User: The target is a phage family protein: MSNTEQQIEKEIQDKGLNAPRLTPDYIDSKIHAIRYLTGDVSPAFANEDYFSTADKSTPCLTICILTLENGFTVTGESACASPENFDKIIGQKIAYENARNKIWQLEGYLLKEKLYNA

The starting nanobody, numbered sequentially, is: EVQLVESGGGLVQPGGSLRLSCAASGRTSSTDIMGWYRQAPGKGRELVAGIFGEDGSTGYADSVKGRFTISRDNAKNTLYLQMNSLRPEDTAVYYCAFLKLRRGGGITIYTYYWGQGTLVTVSS

Predicted starting complex, target first:
């Protein structure tokens, strides 16, 4: 193997060793903004005619919207089985985790692609 | 089916302490959420503290941070709430809640199972 080929092989290994690891902190570092939409979040819409507080199914649904540092967006959703038991904090927590899990999938694919193309 | 039995409520002076217990039985999973809610007369139930999933992360209402501690003993399937520095505004019926999570079509649906409640009265 030539010296140039050895240098290329070493650089490939160094890139692999220096590639960002998929850790919780790394995934969280990709999040630029967090927004929530719930049945009681009518001001979040520019046109209130499309949102009705009388729709009981809407109060049960929570949507988390994560905007990533590169401008890409992912969403996560949760719903309470009973409208009377709807909880804003719990709904947001579950929806957030669902959205965050999608970042893991995206970053996992991206890392695999980088390694494949190295 | 999940059954929850709360205990440990009572009358206590301001500044005092109580420890609530909730024994859970039935079809439970370590990935399900457990928490304590409270309901004062004429008000809706509000989340006091939650313990989320298998990593054991916890969350507290701002009104109880630093005074209340939630914990779970998985071996006994029992949820606890240690309440310190109690105030008259903490007077409520305290409910143990178990949230069973189901995934369907990319959405997570949560279903509440409730205990019958235990009364906490904070009064001089």
């Amino acid at each position: 193997m030539s010296n140039t080929e050895q240098q290329i092989e070493k650089e490939i290994q160094d890139k692999g060793l220096n590639a960002p690891r998929l850790t919780p902190d790394y995934i969280d570092s990709k999040i630029h903004a967090i927004r929530y939409l719930t049945g009681d979040v009518s001001p979040a819409f520019a046109n209130e005619d499309y949102f009705s507080t009388a729709d009981k199914s809407t109060p049960c649904l929570t949507i988390c919207i994560l905007t990533l540092e590169n401008g890409f967006t992912v969403t996560g959703e949760s719903a309470c089985a009973s409208p009377e038991n709807f909880d804003k904090i719990i709904g947001q927590k579950i929806a957030y985790e669902n959205a965050r899990n999608k970042i893991w999938q995206l970053e996992g694919y991206l890392l695999k692609e980088k390694l494949y193309n190295a | 089916e999940v059954q929850l039995v709360e205990s440990g409520g009572g009358l206590v002076q301001p500044g005092g302490s109580l420890r609530l217990s909730c024994a859970a039985s039935g079809r439970t999973s370590s990935t399900d959420i457990m928490g304590w809610y409270r309901q004062a007369p004429g008000k809706g139930r509000e989340l006091v503290a939650g313990i989320f999933g298998e990593d054991g992360s916890t969350g507290y209402a701002d009104s109880v941070k630093g005074r209340f501690t939630i914990s779970r003993d998985n071996a006994k399937n029992t949820l606890y709430l240690q309440m310190n520095s109690l105030r008259p505004e903490d007077t409520a019926v305290y409910y143990c809640a178990f949230l069973k999570l189901r995934r369907g079509g990319g959405i997570t649906i949560y279903t509440y199972y409730w205990g019958q409640g235990t009364l906490v009265t904070v009064s001089s």

Reply: All structures and binding outcomes here are computed predictions, not measurements.

User: The first step is I107L, I109F and Y110F in CDR3. Ile107 touches target Glu77 and Ser78, and Ile109 touches target Ala81. Tyr110 pairs its backbone with target Ala79 and Ala81 and lies between that strand and the helix bearing Ile90 and Ile94. Upgrade or downgrade?

Reply: A predicted downgrade, so the starting sequence remains the working design. No reliable pose emerges, leaving the cause unclear.

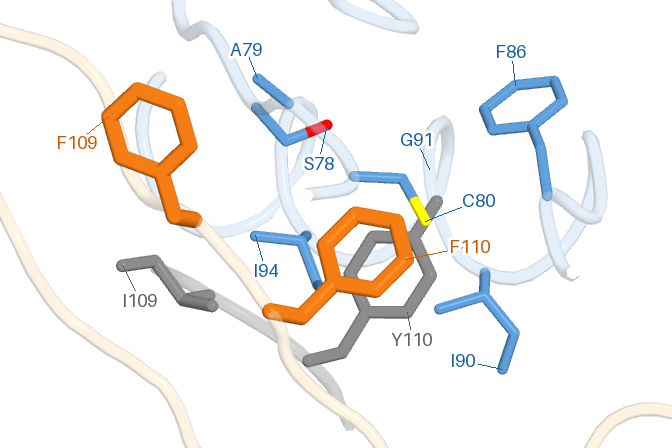
Y110F and I109F near target Ala79, Cys80 and Ile90, with old side chains gray, new ones orange and target residues blue. Each close-up shows one of several predicted models, with close polar atoms joined by dashes; a bond that most other predictions lack is treated as absent in the text.

User: Next come L99I, R103P and T111D in CDR3. Leu99 rests on target Ile90, while Arg103 and Thr111 graze target Asn98 and Ala81, respectively. Do these mutations damage binding?

Reply: They don't; predicted binding improves, and this becomes the working design. Ile99 keeps target Ile90, and Pro103 makes no lasting contact. Asp111 sits against target Ala81 and hydrogen-bonds to Asn85, a polar pairing that may contribute. Binder Ser57 and Leu101 also gain contacts with target Lys93 and Ile94.

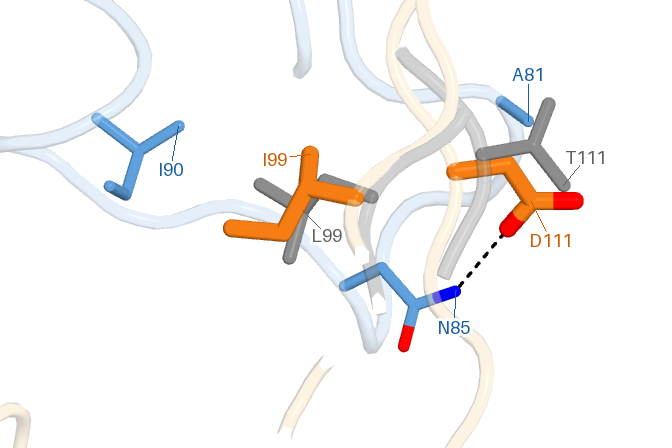
T111D and L99I with target Ala81, Asn85 and Ile90.

User: I107M, I109L and Y110R replace residues touching the target's Glu77, Ala81 and strand-helix groove, respectively. How does binding change?

Reply: It is predicted to erode, so the mutations are dropped. Met107 adds target Leu61, Leu109 shifts to target Ala79, and Arg110 forms a salt bridge with target Asp87. That probably cannot repay the loss of most groove packing and the backbone bond to Ala81.

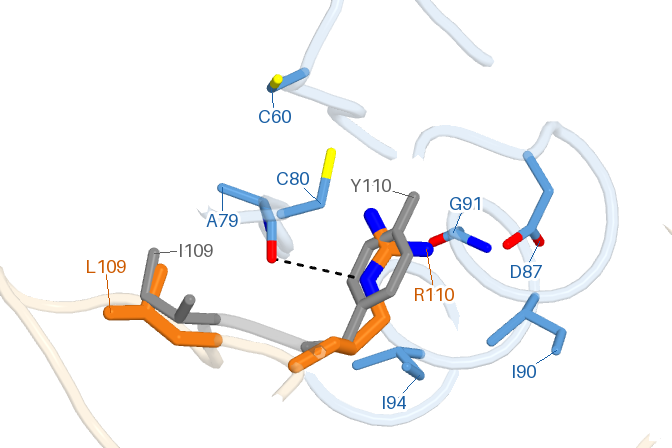
Y110R and I109L near target Ala79, Asp87 and Ile94.

User: Consider S57T, L101F and Y110H. Ser57 in CDR2 hydrogen-bonds to target Lys93, Leu101 leans on target Ile94, and Tyr110 fills the groove. Upgrade or downgrade?

Reply: A large predicted downgrade, and it is discarded. There is no trustworthy pose, but the smaller, more polar histidine may fill the groove poorly.

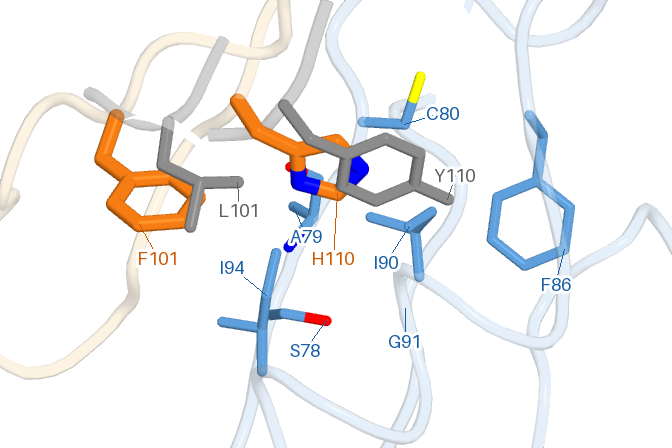
Y110H and L101F near target Cys80, Ile90 and Ile94.

User: With F52Y, D55S and Y112S, the old Phe52 touches target Lys93, Asp55 sits near the like-charged target Glu97, and Tyr112 touches target Asn85. Is binding harmed?

Reply: It is; predicted binding suffers badly, and the working design stands. Tyr52 keeps target Lys93, Ser55 has no stable partner, and Ser112 only brushes target Asn85. Losing the ring at 112 may outweigh any relief from charge repulsion.

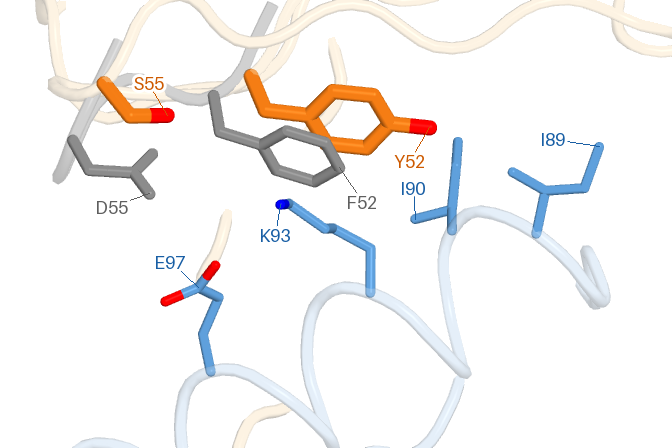
F52Y and D55S near target Lys93 and Glu97.

User: L101N, Y110L and D111N alter Leu101 on target Ile94, Tyr110 in the groove, and Asp111 on target Ala81 and Asn85. What happens to binding?

Reply: It erodes sharply in the prediction, so none is kept. The binder cannot be placed reliably; reduced hydrophobic cover over target Ile94 is one possible cause.

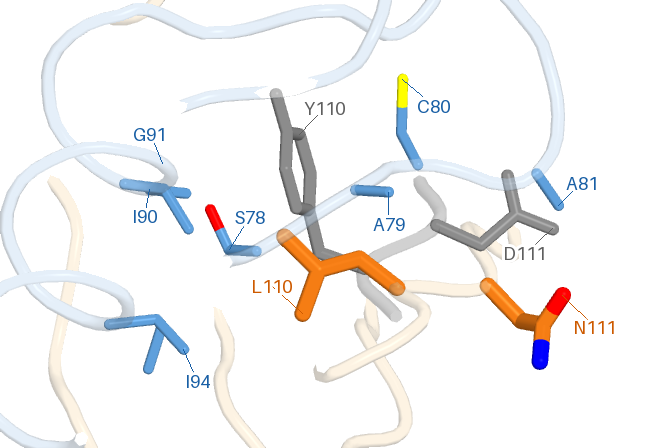
Y110L and D111N near target Ala79, Ala81 and Ile94.

User: S57V, I99T and Y112N change residues contacting target Lys93, Ile90 and Asn85, respectively. Is this an upgrade or a downgrade?

Reply: A steep computed downgrade, also set aside. The pose is uncertain, though threonine may suit the oily target Ile90 poorly, and position 112 again loses its ring.

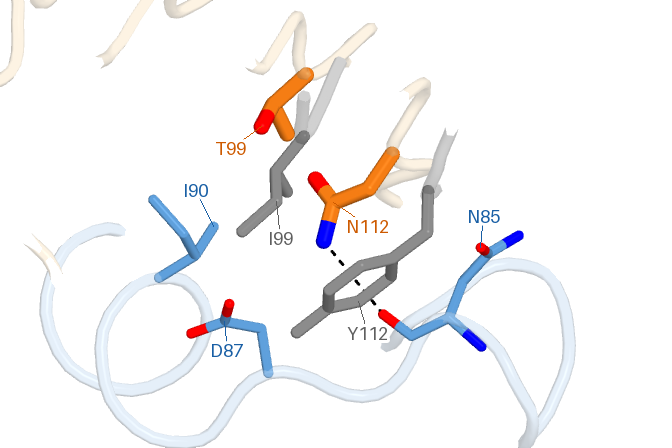
Y112N and I99T with target Asn85, Asp87 and Ile90.

User: Take I107F, Y110K and D111E. Ile107 meets target Glu77, Tyr110 occupies the groove, and Asp111 bonds to target Asn85. Does this step damage binding?

Reply: It does; modelled binding suffers greatly, and nothing carries forward. No dependable pose results. A flexible, charged lysine is plausibly a poor substitute for a ring in this largely nonpolar groove.

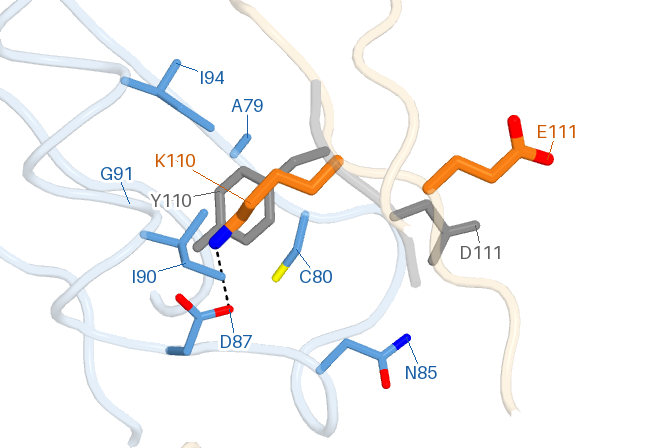
Y110K and D111E near target Asn85, Asp87 and Ile90.

User: I107P, D111T and Y112F replace Ile107 on target Glu77, Asp111 on target Ala81 and Asn85, and Tyr112 on that same Asn85. How does binding respond?

Reply: It gets a predicted boost, giving a new working design. Pro107 contacts target Leu61, Glu77 and Ser78. The restored Thr111 keeps target Ala81 but loses the Asn85 bond. Phe112 now bonds to target Asn85 through its backbone and also packs against Asp87 and Ile90. Broader packing and a stiffer loop may offset lost contacts at binder Leu47, Ser57 and Ile99.

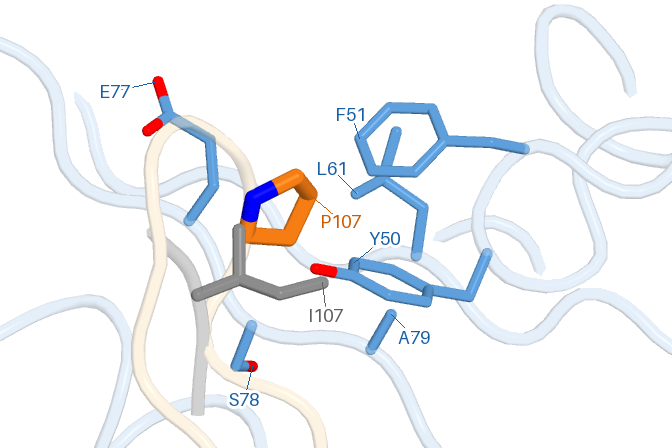
I107P with target Leu61, Glu77 and Ser78.

User: Now I33V, D55N and I99Y. Ile33 in CDR1 covers target Ile90 and Ile94, Asp55 has no consistent contact, and Ile99 just grazes target Ile90. Upgrade or downgrade?

Reply: A major predicted downgrade, so it is dropped. With no credible pose, the reason is speculative: valine may fall short of the helix, or tyrosine may crowd it.

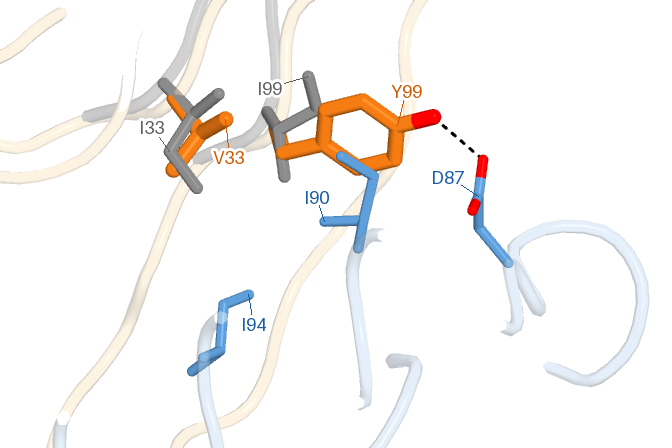
I33V and I99Y with target Asp87, Ile90 and Ile94.

User: In E54S, P107I and F112L, the old Glu54 has no regular partner, Pro107 touches target Leu61, Glu77 and Ser78, and Phe112 touches target Asn85, Asp87 and Ile90. Is binding damaged?

Reply: It is; predicted binding suffers, and the working design stays. Ser54 skims target Thr4, while Ile107 retains only target Glu77 and Leu112 only target Asn85. The narrower CDR3 packing is the likely cost.

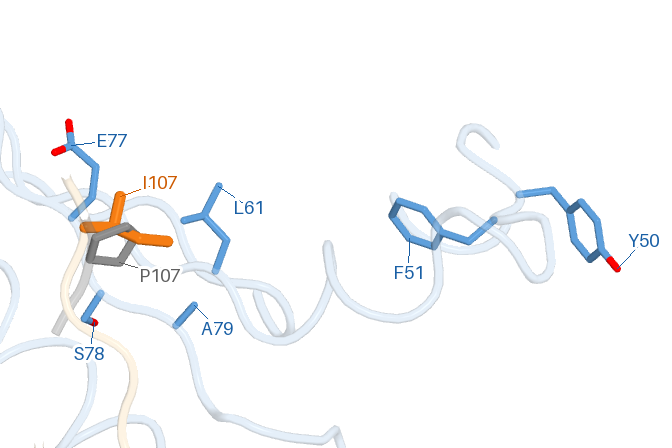
P107I with target Leu61, Glu77 and Ser78.

User: I33V, F52H and Y110R change Ile33 on target Ile90 and Ile94, Phe52 on target Lys93, and Tyr110 in the groove. What do they do to binding?

Reply: They are predicted to erode it severely and are not kept. No clear pose explains this, although I33V and Y110R both appear in earlier losses.

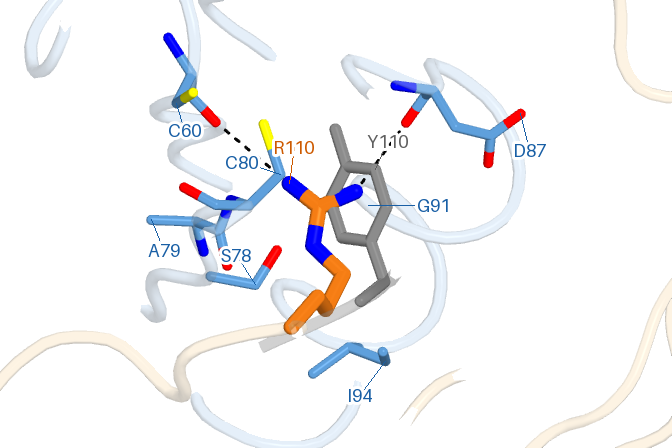
Y110R near target Cys80, Asp87 and Ile94.

User: I33V, L101V and T111S shorten Ile33 and Leu101, which both touch target Ile94, and Thr111, which touches target Ala81. Upgrade or downgrade?

Reply: A large modelled downgrade, leaving the working design unchanged. Val33 and Val101 scarcely reach target Ile90 and Ile94, and Ser111 only brushes target Ala81 and Asn85. The shorter side chains probably loosen the packing together.

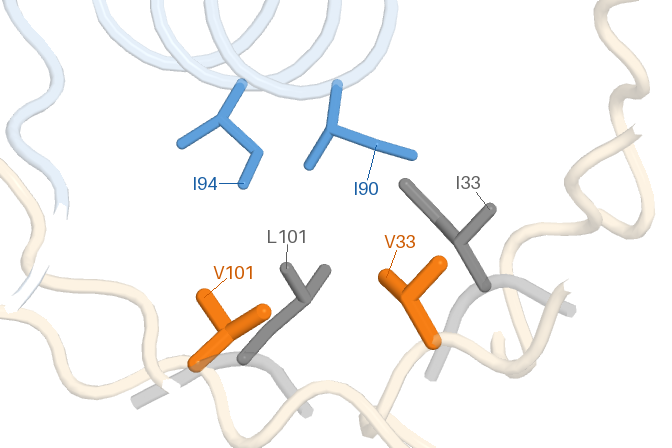
I33V and L101V with target Ile90 and Ile94.

User: Consider F52D, E54S and P103K. Phe52 lies against target Lys93, while Glu54 and Pro103 make no persistent contact. Do these mutations damage binding?

Reply: They don't; predicted binding improves, and all are carried forward. Asp52 stays against target Lys93 and adds a salt bridge, Ser54's backbone bonds to target Thr4, and Lys103 finds no steady partner. Charge pairing plausibly helps, but no step isolates it.

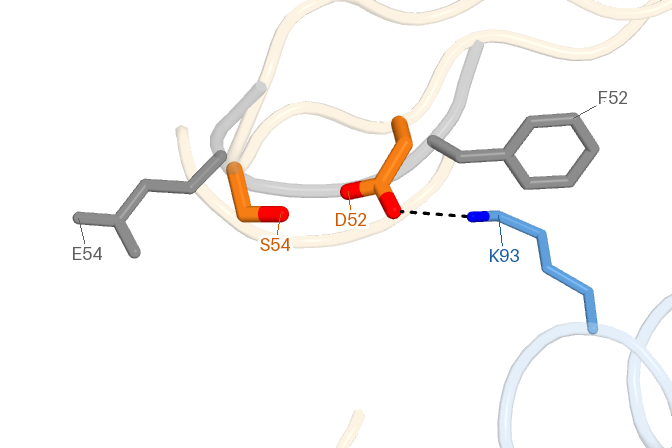
F52D and E54S with target Lys93, the old binder overlaid on the new pose.

User: S57W, P107N and Y110R replace Ser57, which grazes target Asn3 and Lys93, Pro107 on target Leu61, Glu77 and Ser78, and Tyr110 in the groove. How does binding change?

Reply: It erodes heavily in the prediction, so these are discarded. Trp57 gains packing on target Ile89, Ile90 and Lys93, but Asn107 hardly reaches target Glu77, and binder Thr108 loses its backbone bond there. Arg110 loses the backbone bond to target Ala81. Frayed strand pairing probably outweighs the added helix contact.

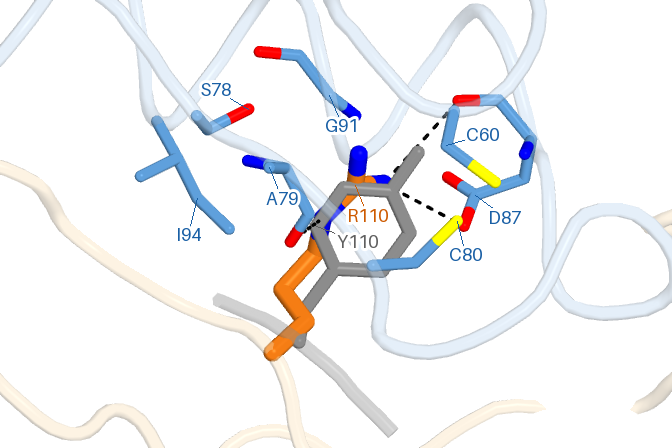
Y110R near target Ala79, Cys80 and Asp87.

User: Which design is best overall?

Reply: The working design carrying F52D, E54S, L99I, R103K, I107P and Y112F. It is predicted to bind far better than the start, with moderate confidence in its interface: EVQLVESGGGLVQPGGSLRLSCAASGRTSSTDIMGWYRQAPGKGRELVAGIDGSDGSTGYADSVKGRFTISRDNAKNTLYLQMNSLRPEDTAVYYCAFIKLRKGGGPTIYTFYWGQGTLVTVSS

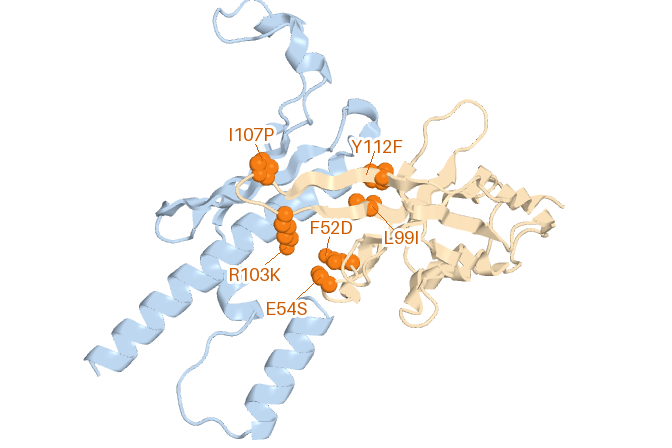
The final complex, target pale blue and binder pale orange, with side chains that differ from the start as orange spheres.

User: What does this target want from a binder?

Reply: The predictions favor a CDR3 whose Thr108 and Tyr110 pair their backbones with target Glu77, Ala79 and Ala81, the tyrosine ring filling the neighboring groove. They favor proline at binder 107 and an aromatic ring, here phenylalanine, at 112. Binder positions 33, 99 and 101 suit isoleucine or leucine against target Ile90 and Ile94. Around this core, binder Asp52 complements target Lys93, and framework Tyr37 hydrogen-bonds to target Asp87.

They disfavor replacing binder Tyr110, shortening the side chains over target Ile90 and Ile94, or removing the ring at 112. Because every step combines mutations, each single-position preference remains an inference.